# Fitting a helical minibinder to Cas2

How does a small helical protein grip a surface where greasy side chains lie beside charged groups and exposed backbone? It has to cover the nonpolar parts closely, while any polar atom it takes away from water needs a new partner. That was the problem posed by this site on the CRISPR-associated endonuclease Cas2 from Burkholderiales, which spanned a helix, neighbouring strands and loops. All structures and outcomes here were computed predictions, and none came from a binding measurement.

The target sequence: MSLHANARWLVTYDIADPRRLARVFKFLKKQGVPVQYSVFQVDASAAKTGNLMVQMAKLIDADADDVRAYRLPENTWKTTLGAGILPEGVLVTAKDLL

The starting binder, 92 residues long: SEIERILKELEEELEKLFKTGDYGEEAEKVLNRAEKLLERIRKEGASIETLRRLKDIFAELFLIFSTKGDKKAAKKILKFIEIVQKEIEKKQ

Co-folded model of the target and the binder:
């Protein structure tokens, strides 16, 4: 309802317990694409991403674990950097690098 | 209505916060206003649509305060989400 525009989010997590880590990973596989260890990209509205974070809160131990989500600028990583290979859903433009 | 006007203002402020990434004092002000709006809604009642919009606002605030690492505020926001969800369930 509020904030209908989709954006790209990097969801980072640091989970202290292996059982909770497995549950978090299983959940995030349903939501987005892995970028690297402990980082997923999610394409969603701010409201949907916020609700994703609320669901994550049910899976983690708030005192031991850390989960964060960072909004990426539009056209982030459309050009290649370094090795030059990112998943199709994680794109960066030359504008975003300047 | 006044409630809907306040909701719209909060939604606009949140959009601005996400665009700038400035999660400082302004994020605290939005949280405080959302809390006061919830208190008003609990007294006066609101439609399911209004309650869902407020729930989304708190979800967005949870994202902000979790990303800031403010665990105390994040826990408080989860309580507000539960309260709004219970109000929605009363109307279902």
């Amino acid at each position: 309802m509020s904030l209908h525009a989709n954006a790209r989010w990097l969801v980072t997590y640091d989970i202290a317990d292996p059982r909770r880590l497995a549950r978090v990973f299983k959940f995030l596989k349903k939501q987005g694409v892995p970028v690297q260890y402990s980082v997923f990209q999610v394409d969603a509205s701010a409201a949907k991403t916020g609700n994703l974070m609320v669901q994550m809160a049910k899976l983690i131990d708030a005192d031991a674990d850390d989960v964060r989500a960072y909004r990426l600028p539009e056209n982030t990583w459309k050009t290649t950097l370094g090795a030059g290979i990112l998943p199709e859903g994680v794109l960066v433009t030359a504008k975003d690098l300047l | 209505s006044e409630i809907e006007r306040i909701l719209k203002e909060l939604e606009e402020e949140l959009e601005k916060l996400f665009k700038t990434g400035d999660y400082g004092e302004e994020a605290e002000k939005v949280l405080n206003r959302a809390e006061k709006l919830l208190e008003r809604i609990r007294k006066e009642g609101a439609s399911i649509e209004t309650l869902r919009r407020l729930k989304d606002i708190f979800a967005e605030l949870f994202l902000i305060f979790s990303t800031k690492g403010d665990k105390k505020a994040a826990k408080k926001i989860l309580k507000f989400i539960e309260i709004v969800q219970k109000e929605i369930e009363k109307k279902q």

The binder's third helix lay against the target's helix and strands, with support from its first and fourth helices. A script chose the swaps, all in the binder, and each mutant was compared with the baseline, the best design up to that point.

1. F18M and A59V changed Phe18 in helix 1, which touched target Trp9 and Ala46, and Ala59 in helix 3, which sat against target Gly50 and Asn51. The mutant ranked far worse, with no reliable placement on Cas2. Either losing the aromatic ring or crowding the glycine could have been responsible.

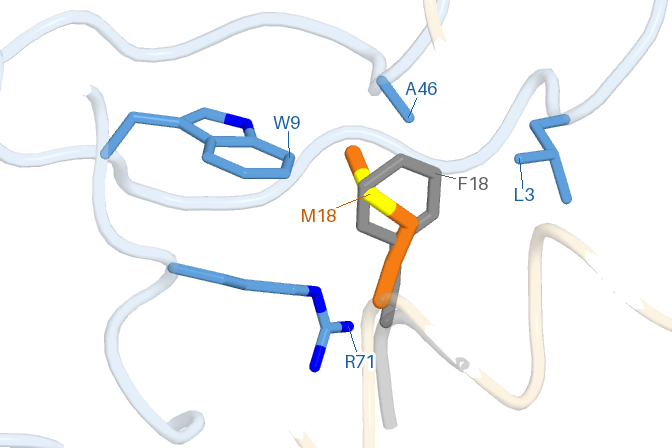
F18M near target Trp9 and Ala46, with the old side chain gray, the new one orange and target residues blue. Here and below, any dashes link polar atoms that lie close in one sampled model; some don't hold up in repeat predictions, and the text doesn't count them.

2. E60R, L63F and K75R came together. Binder Glu60 had hydrogen-bonded to target Ser2 and the Ala47 backbone, Leu63 had nestled among target Trp9, Thr49, Gly50, Met53 and Ala69, and Lys75 had grazed target Asp63. Predicted affinity was far lower. The pose was uncertain, but a rigid ring may have overfilled the leucine's space.

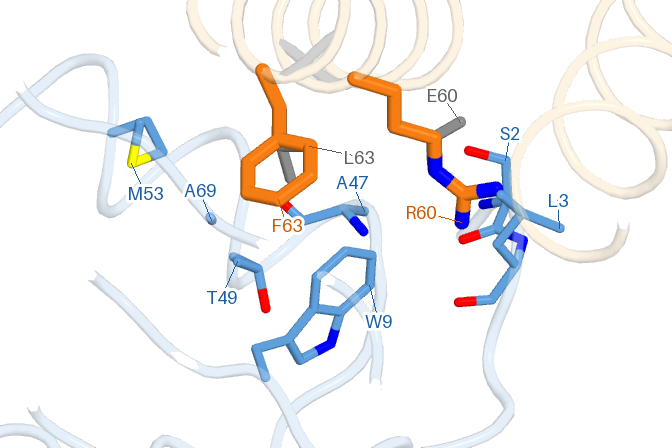
L63F and E60R with target Ser2, Trp9, Ala47 and Met53.

3. D56E, A59Y and E60Y enlarged three helix 3 residues that had covered the target helix from Ala46 to Asn51. This ranked far worse, and no dependable complex emerged. Two tyrosines were plausibly too bulky where the helices met.

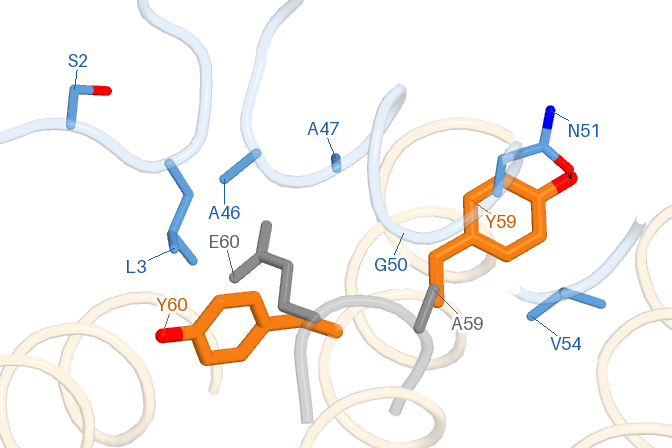
E60Y and A59Y beside target Ala47, Gly50 and Asn51.

4. E15I and K19L replaced helix 1 residues that brushed target Leu3 and Arg71, while D56G removed a side chain resting on target Ala47. The ranking fell sharply. New contacts could not be trusted, though glycine's flexibility may have loosened helix 3.

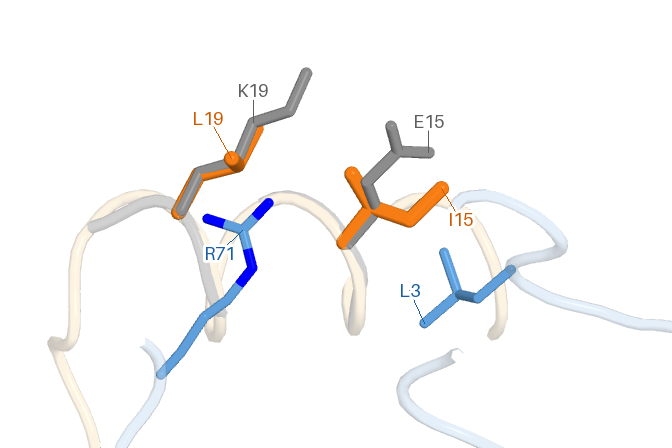
E15I and K19L with target Leu3 and Arg71.

5. F18A removed the ring on target Trp9 and Ala46, and K71R changed the helix 4 lysine that hydrogen-bonded to the target backbone at Ala62 and Asp65. Predicted affinity dropped steeply, leaving no convincing pose. A gap where the ring had been was one possible cause.

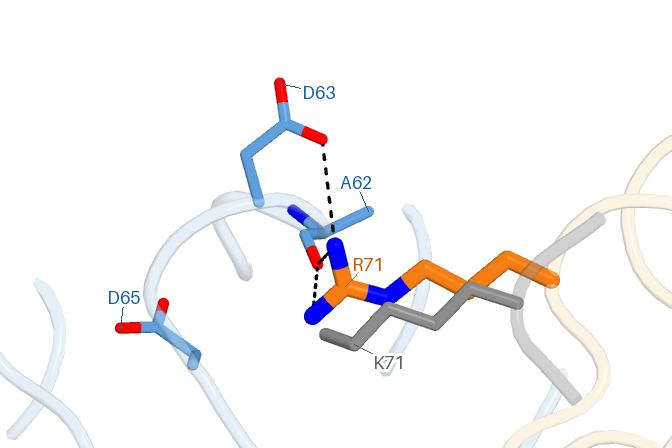
K71R beside target Ala62, Asp63 and Asp65.

6. K71N shortened that same backbone-binding side chain, and L78M replaced a helix 4 leucine lying on target Val54 and Ala57. The pair ranked far worse and could not be placed reliably. Both swaps may have disturbed the support from helix 4.

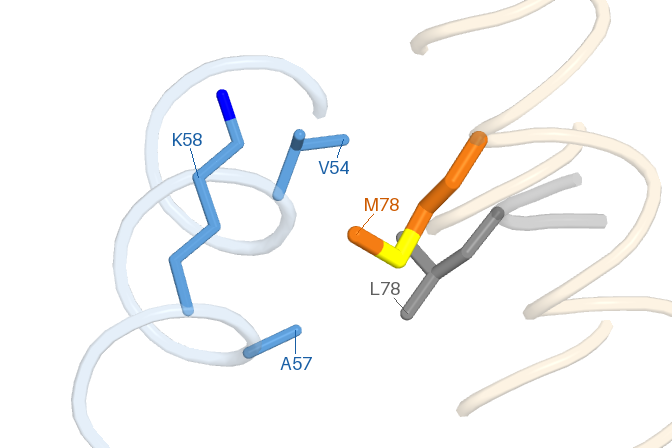
L78M near target Val54, Ala57 and Lys58.

7. A59N altered the alanine facing target Gly50 and Asn51, S66P a serine skimming target Met53, Val67 and Arg68, and K75I the lysine near target Asp63. The mutant ranked worse. Binder Asn59 added target Ala47 and binder Lys71 paired with target Asp63, but Pro66 and Ile75 held no lasting contact, and Phe18 left target Trp9 and Ala46. Proline may have distorted helix 3.

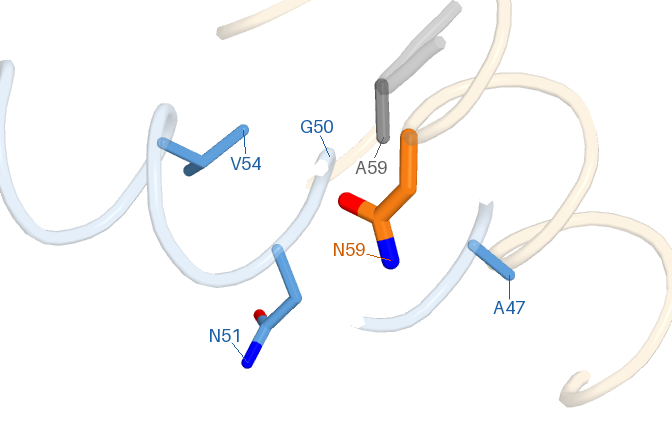
A59N with target Ala47, Gly50 and Asn51.

8. E11M changed a helix 1 residue with no stable partner, E60D shortened the glutamate bonded to target Ser2 and Ala47, and K71P removed the lysine holding the target's Ala62 and Asp65 backbone. Predicted affinity was lower, and the geometry unresolved. Aspartate perhaps fell short of the glutamate's partners.

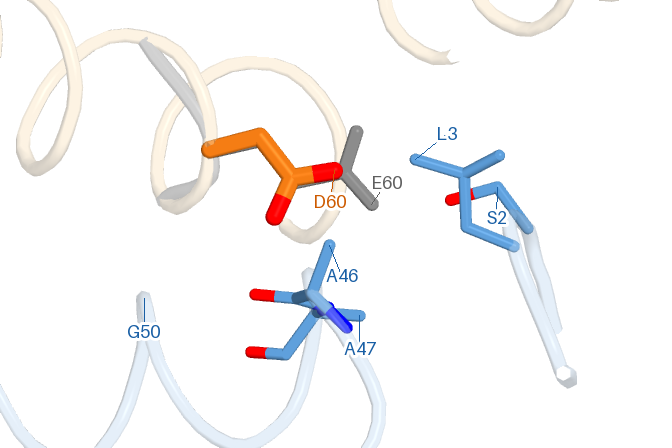
E60D near target Ser2, Ala46 and Ala47.

9. E15I, R53Q and K71R replaced a glutamate grazing target Leu3, a helix 3 arginine without steady contacts, and the backbone-binding lysine. The ranking was about the same, so the baseline stayed. Binder Ile15 settled against target Leu3, while binder Arg71 kept the bond to target Ala62 but lost Asp65. This tolerance cast suspicion on the other swaps in mutants 4 and 5.

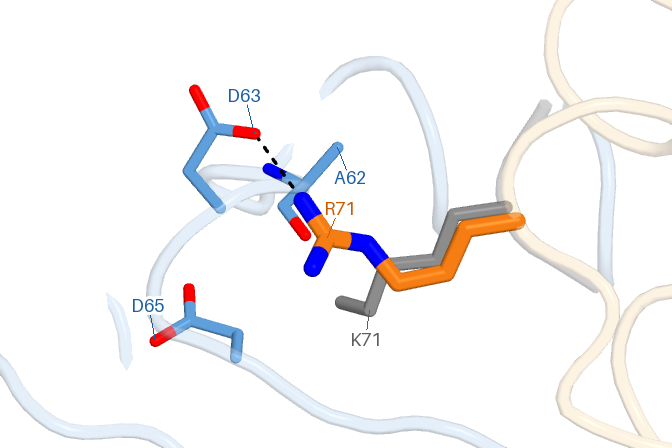
K71R with target Ala62, Asp63 and Asp65.

10. E60Y, L63V and S66W changed the glutamate bonded to target Ser2, the leucine between target Trp9 and Met53, and the serine near target Val67. The result ranked far worse, without a trustworthy pose. Valine may have underfilled the leucine's space, or the new rings may have clashed.

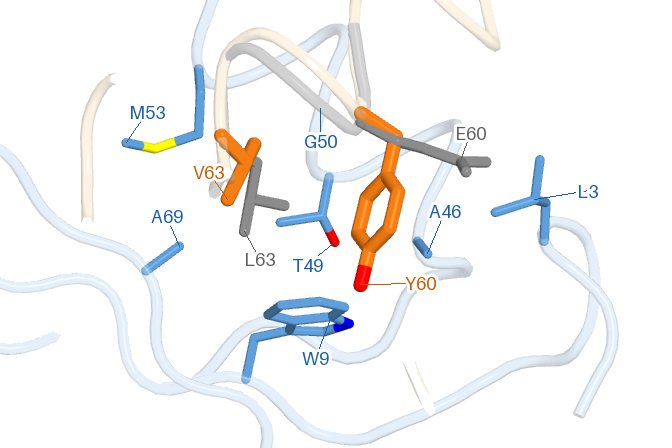
L63V and E60Y among target Trp9, Ala46, Met53 and Ala69.

11. E15P replaced the glutamate near target Leu3, and A59G deleted the methyl group touching target Gly50 and Asn51. Predicted affinity was far lower, and the model found no clear arrangement. Proline and glycine both tend to destabilize helices, which offered a likely explanation.

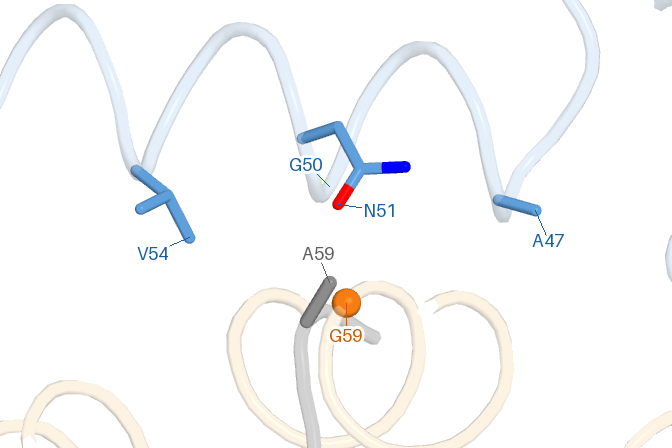
A59G opposite target Gly50 and Asn51.

12. F18L, A59F and F62M altered the contacts with target Trp9 and Gly50, along with a helix 3 ring spanning target Met53, Val54 and Ala57. This mutant ranked far worse. Its placement was doubtful, but phenylalanine may not have fitted where alanine had.

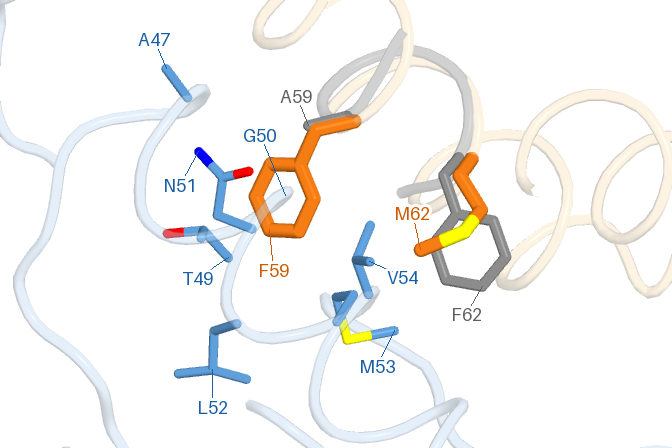
A59F and F62M with target Gly50, Asn51, Met53 and Val54.

13. L14I changed a helix 1 leucine with no persistent target contact, and F62L replaced the ring on target Met53, Val54 and Ala57. The mutant ranked far better and became the baseline. Binder Ile14 and Glu11 now touched target Leu3, and Glu15 reached target Ser2. Binder Leu62 kept target Met53 and Val54, although several contacts with that helix were lost. A closer fit to the target's N-terminus may have helped, but neither swap was tested alone.

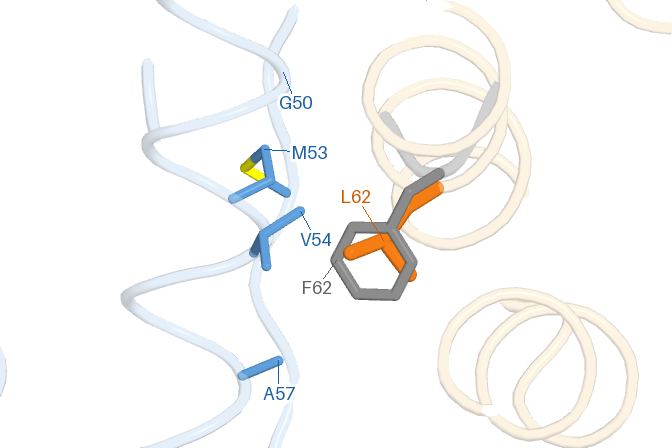
F62L beside target Met53, Val54 and Ala57.

14. With Ile14 and Leu62 carried forward, K19R changed the lysine brushing target Arg71, and L78E the leucine on target Ala57. Predicted affinity fell a long way, and no credible pose remained. Putting a carboxylate against a nonpolar patch was probably costly.

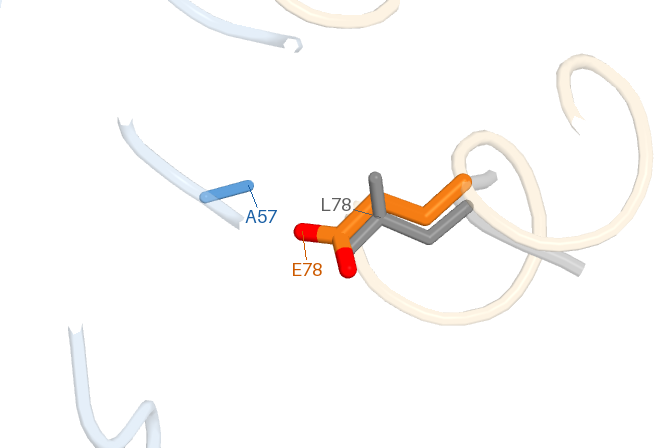
L78E next to target Ala57.

15. E60F replaced a glutamate now resting on target Leu3 and Ala47, and S66T added a methyl to the serine skimming target Met53 and the nearby strand. The pair ranked worse. Phe60 gained target Ala46 and Thr66 leaned on target Met53, but Glu15 lost target Ser2 and Ala59 lost target Asn51. The added bulk may have shifted the binder.

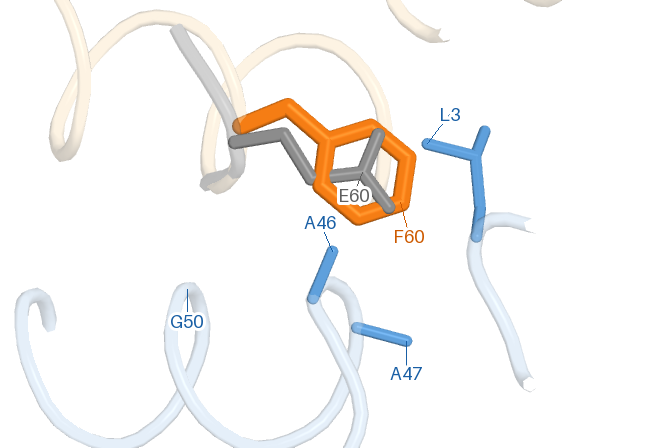
E60F with target Leu3, Ala46 and Ala47.

16. E60Q, L62Y and L78I changed the glutamate on target Leu3 and Ala47, the leucine on target Met53 and Val54, and the leucine on target Ala57. Predicted affinity was higher, and all three swaps joined the baseline. Gln60 added target Ala46, Tyr62 added target Ala57, and Ile78 kept its contact. Binder Lys71 also gained a salt bridge to target Asp66, and binder Ile81 met target Val54. Broader coverage of the target helix plausibly contributed, though the credit could not be divided.

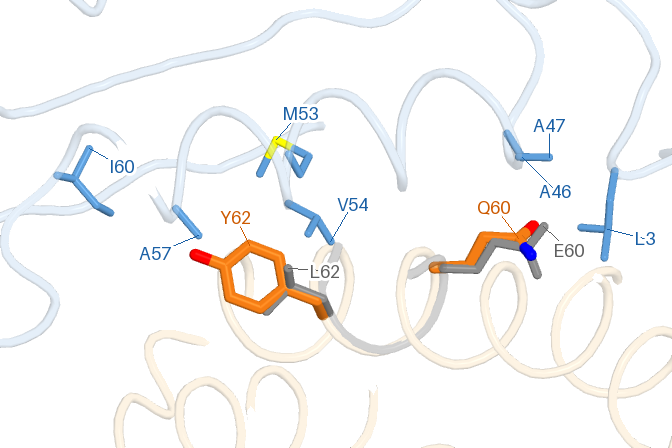
E60Q and L62Y with target Leu3, Ala46, Met53, Val54 and Ala57.

17. E15V changed the glutamate on target Leu3, K71P removed the lysine's bonds to target Ala62, Asp65 and Asp66, and I78L restored leucine beside target Ala57. The ranking was essentially unchanged, and the baseline stood. Pro71 only grazed target Ala62, but Val15 touched target Met1 and Leu3, Lys19 also reached Met1, and Leu78 added target Val54. These gains may have offset the lost polar bonds, or those bonds mattered little.

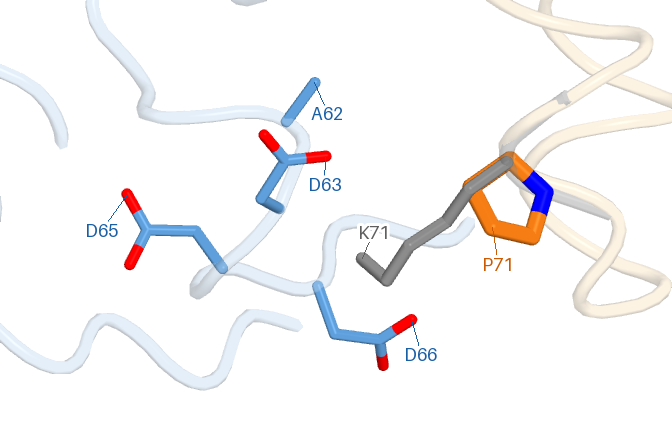
K71P near target Ala62, Asp63, Asp65 and Asp66.

18. D56V removed a hydrogen bond to target Asn51, Q60M changed the glutamine on target Leu3, Ala46 and Ala47, and S66E replaced the serine near target Met53. The mutant ranked far worse. With no reliable structure, contacts could not explain why.

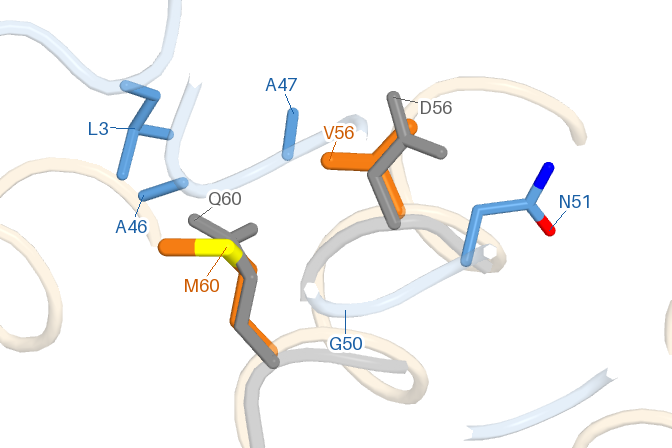
Q60M and D56V with target Leu3, Ala47 and Asn51.

19. A59V enlarged the alanine on target Gly50 and Asn51, while T67F replaced a helix 3 threonine that touched target Arg68 and Tyr70 and hydrogen-bonded to the Ala69 backbone. Predicted affinity was far lower, and the pose unclear. Crowding or the loss of threonine's hydroxyl could have been to blame.

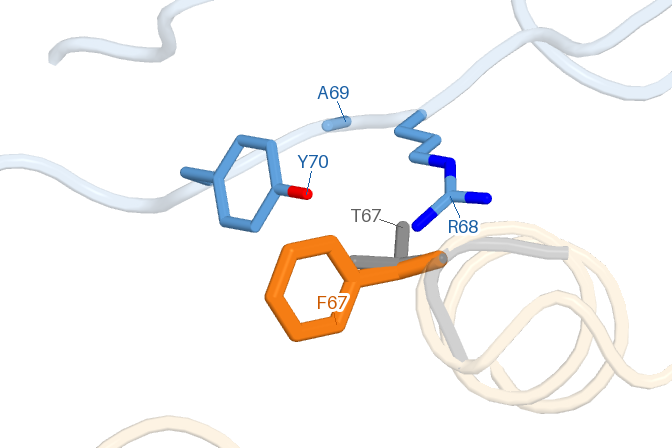
T67F beside target Arg68, Ala69 and Tyr70.

The best design was mutant 16, carrying L14I, E60Q, F62Y and L78I relative to the start. It ranked far better than the starting binder, and its interface was predicted with confidence.

The final sequence: SEIERILKELEEEIEKLFKTGDYGEEAEKVLNRAEKLLERIRKEGASIETLRRLKDIFAQLYLIFSTKGDKKAAKKIIKFIEIVQKEIEKKQ

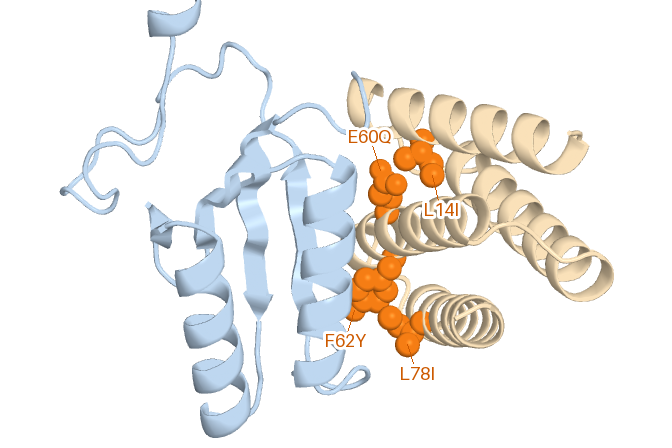
The whole final complex, with the target pale blue, the binder pale orange and side chains that differ from the start as orange spheres.

The predictions favored a closely fitted helix 3, with small Ala59 opposite target Gly50, aliphatic Leu63 between target Trp9 and Met53, and Thr67 hydrogen-bonding to the target strand. Binder position 62 accepted leucine or tyrosine over target Met53 and Val54, while polar Asp56 and Gln60 met target Asn51 and Ala47, respectively.

On the flanks, they favored nonpolar cover: binder Ile14 and aromatic Phe18 around target Leu3 and Trp9, and binder Ile78 and Ile81 on target Ala57 and Val54. Binder Lys71 made polar bonds but appeared replaceable in some combinations.

Because swaps always came in groups, the warnings remained inferences. The predictions argued against resizing binder positions 59 or 63, removing the ring at 18, placing a ring at 60 or 67, replacing Asp56 or Ser66, and putting a charge at 78.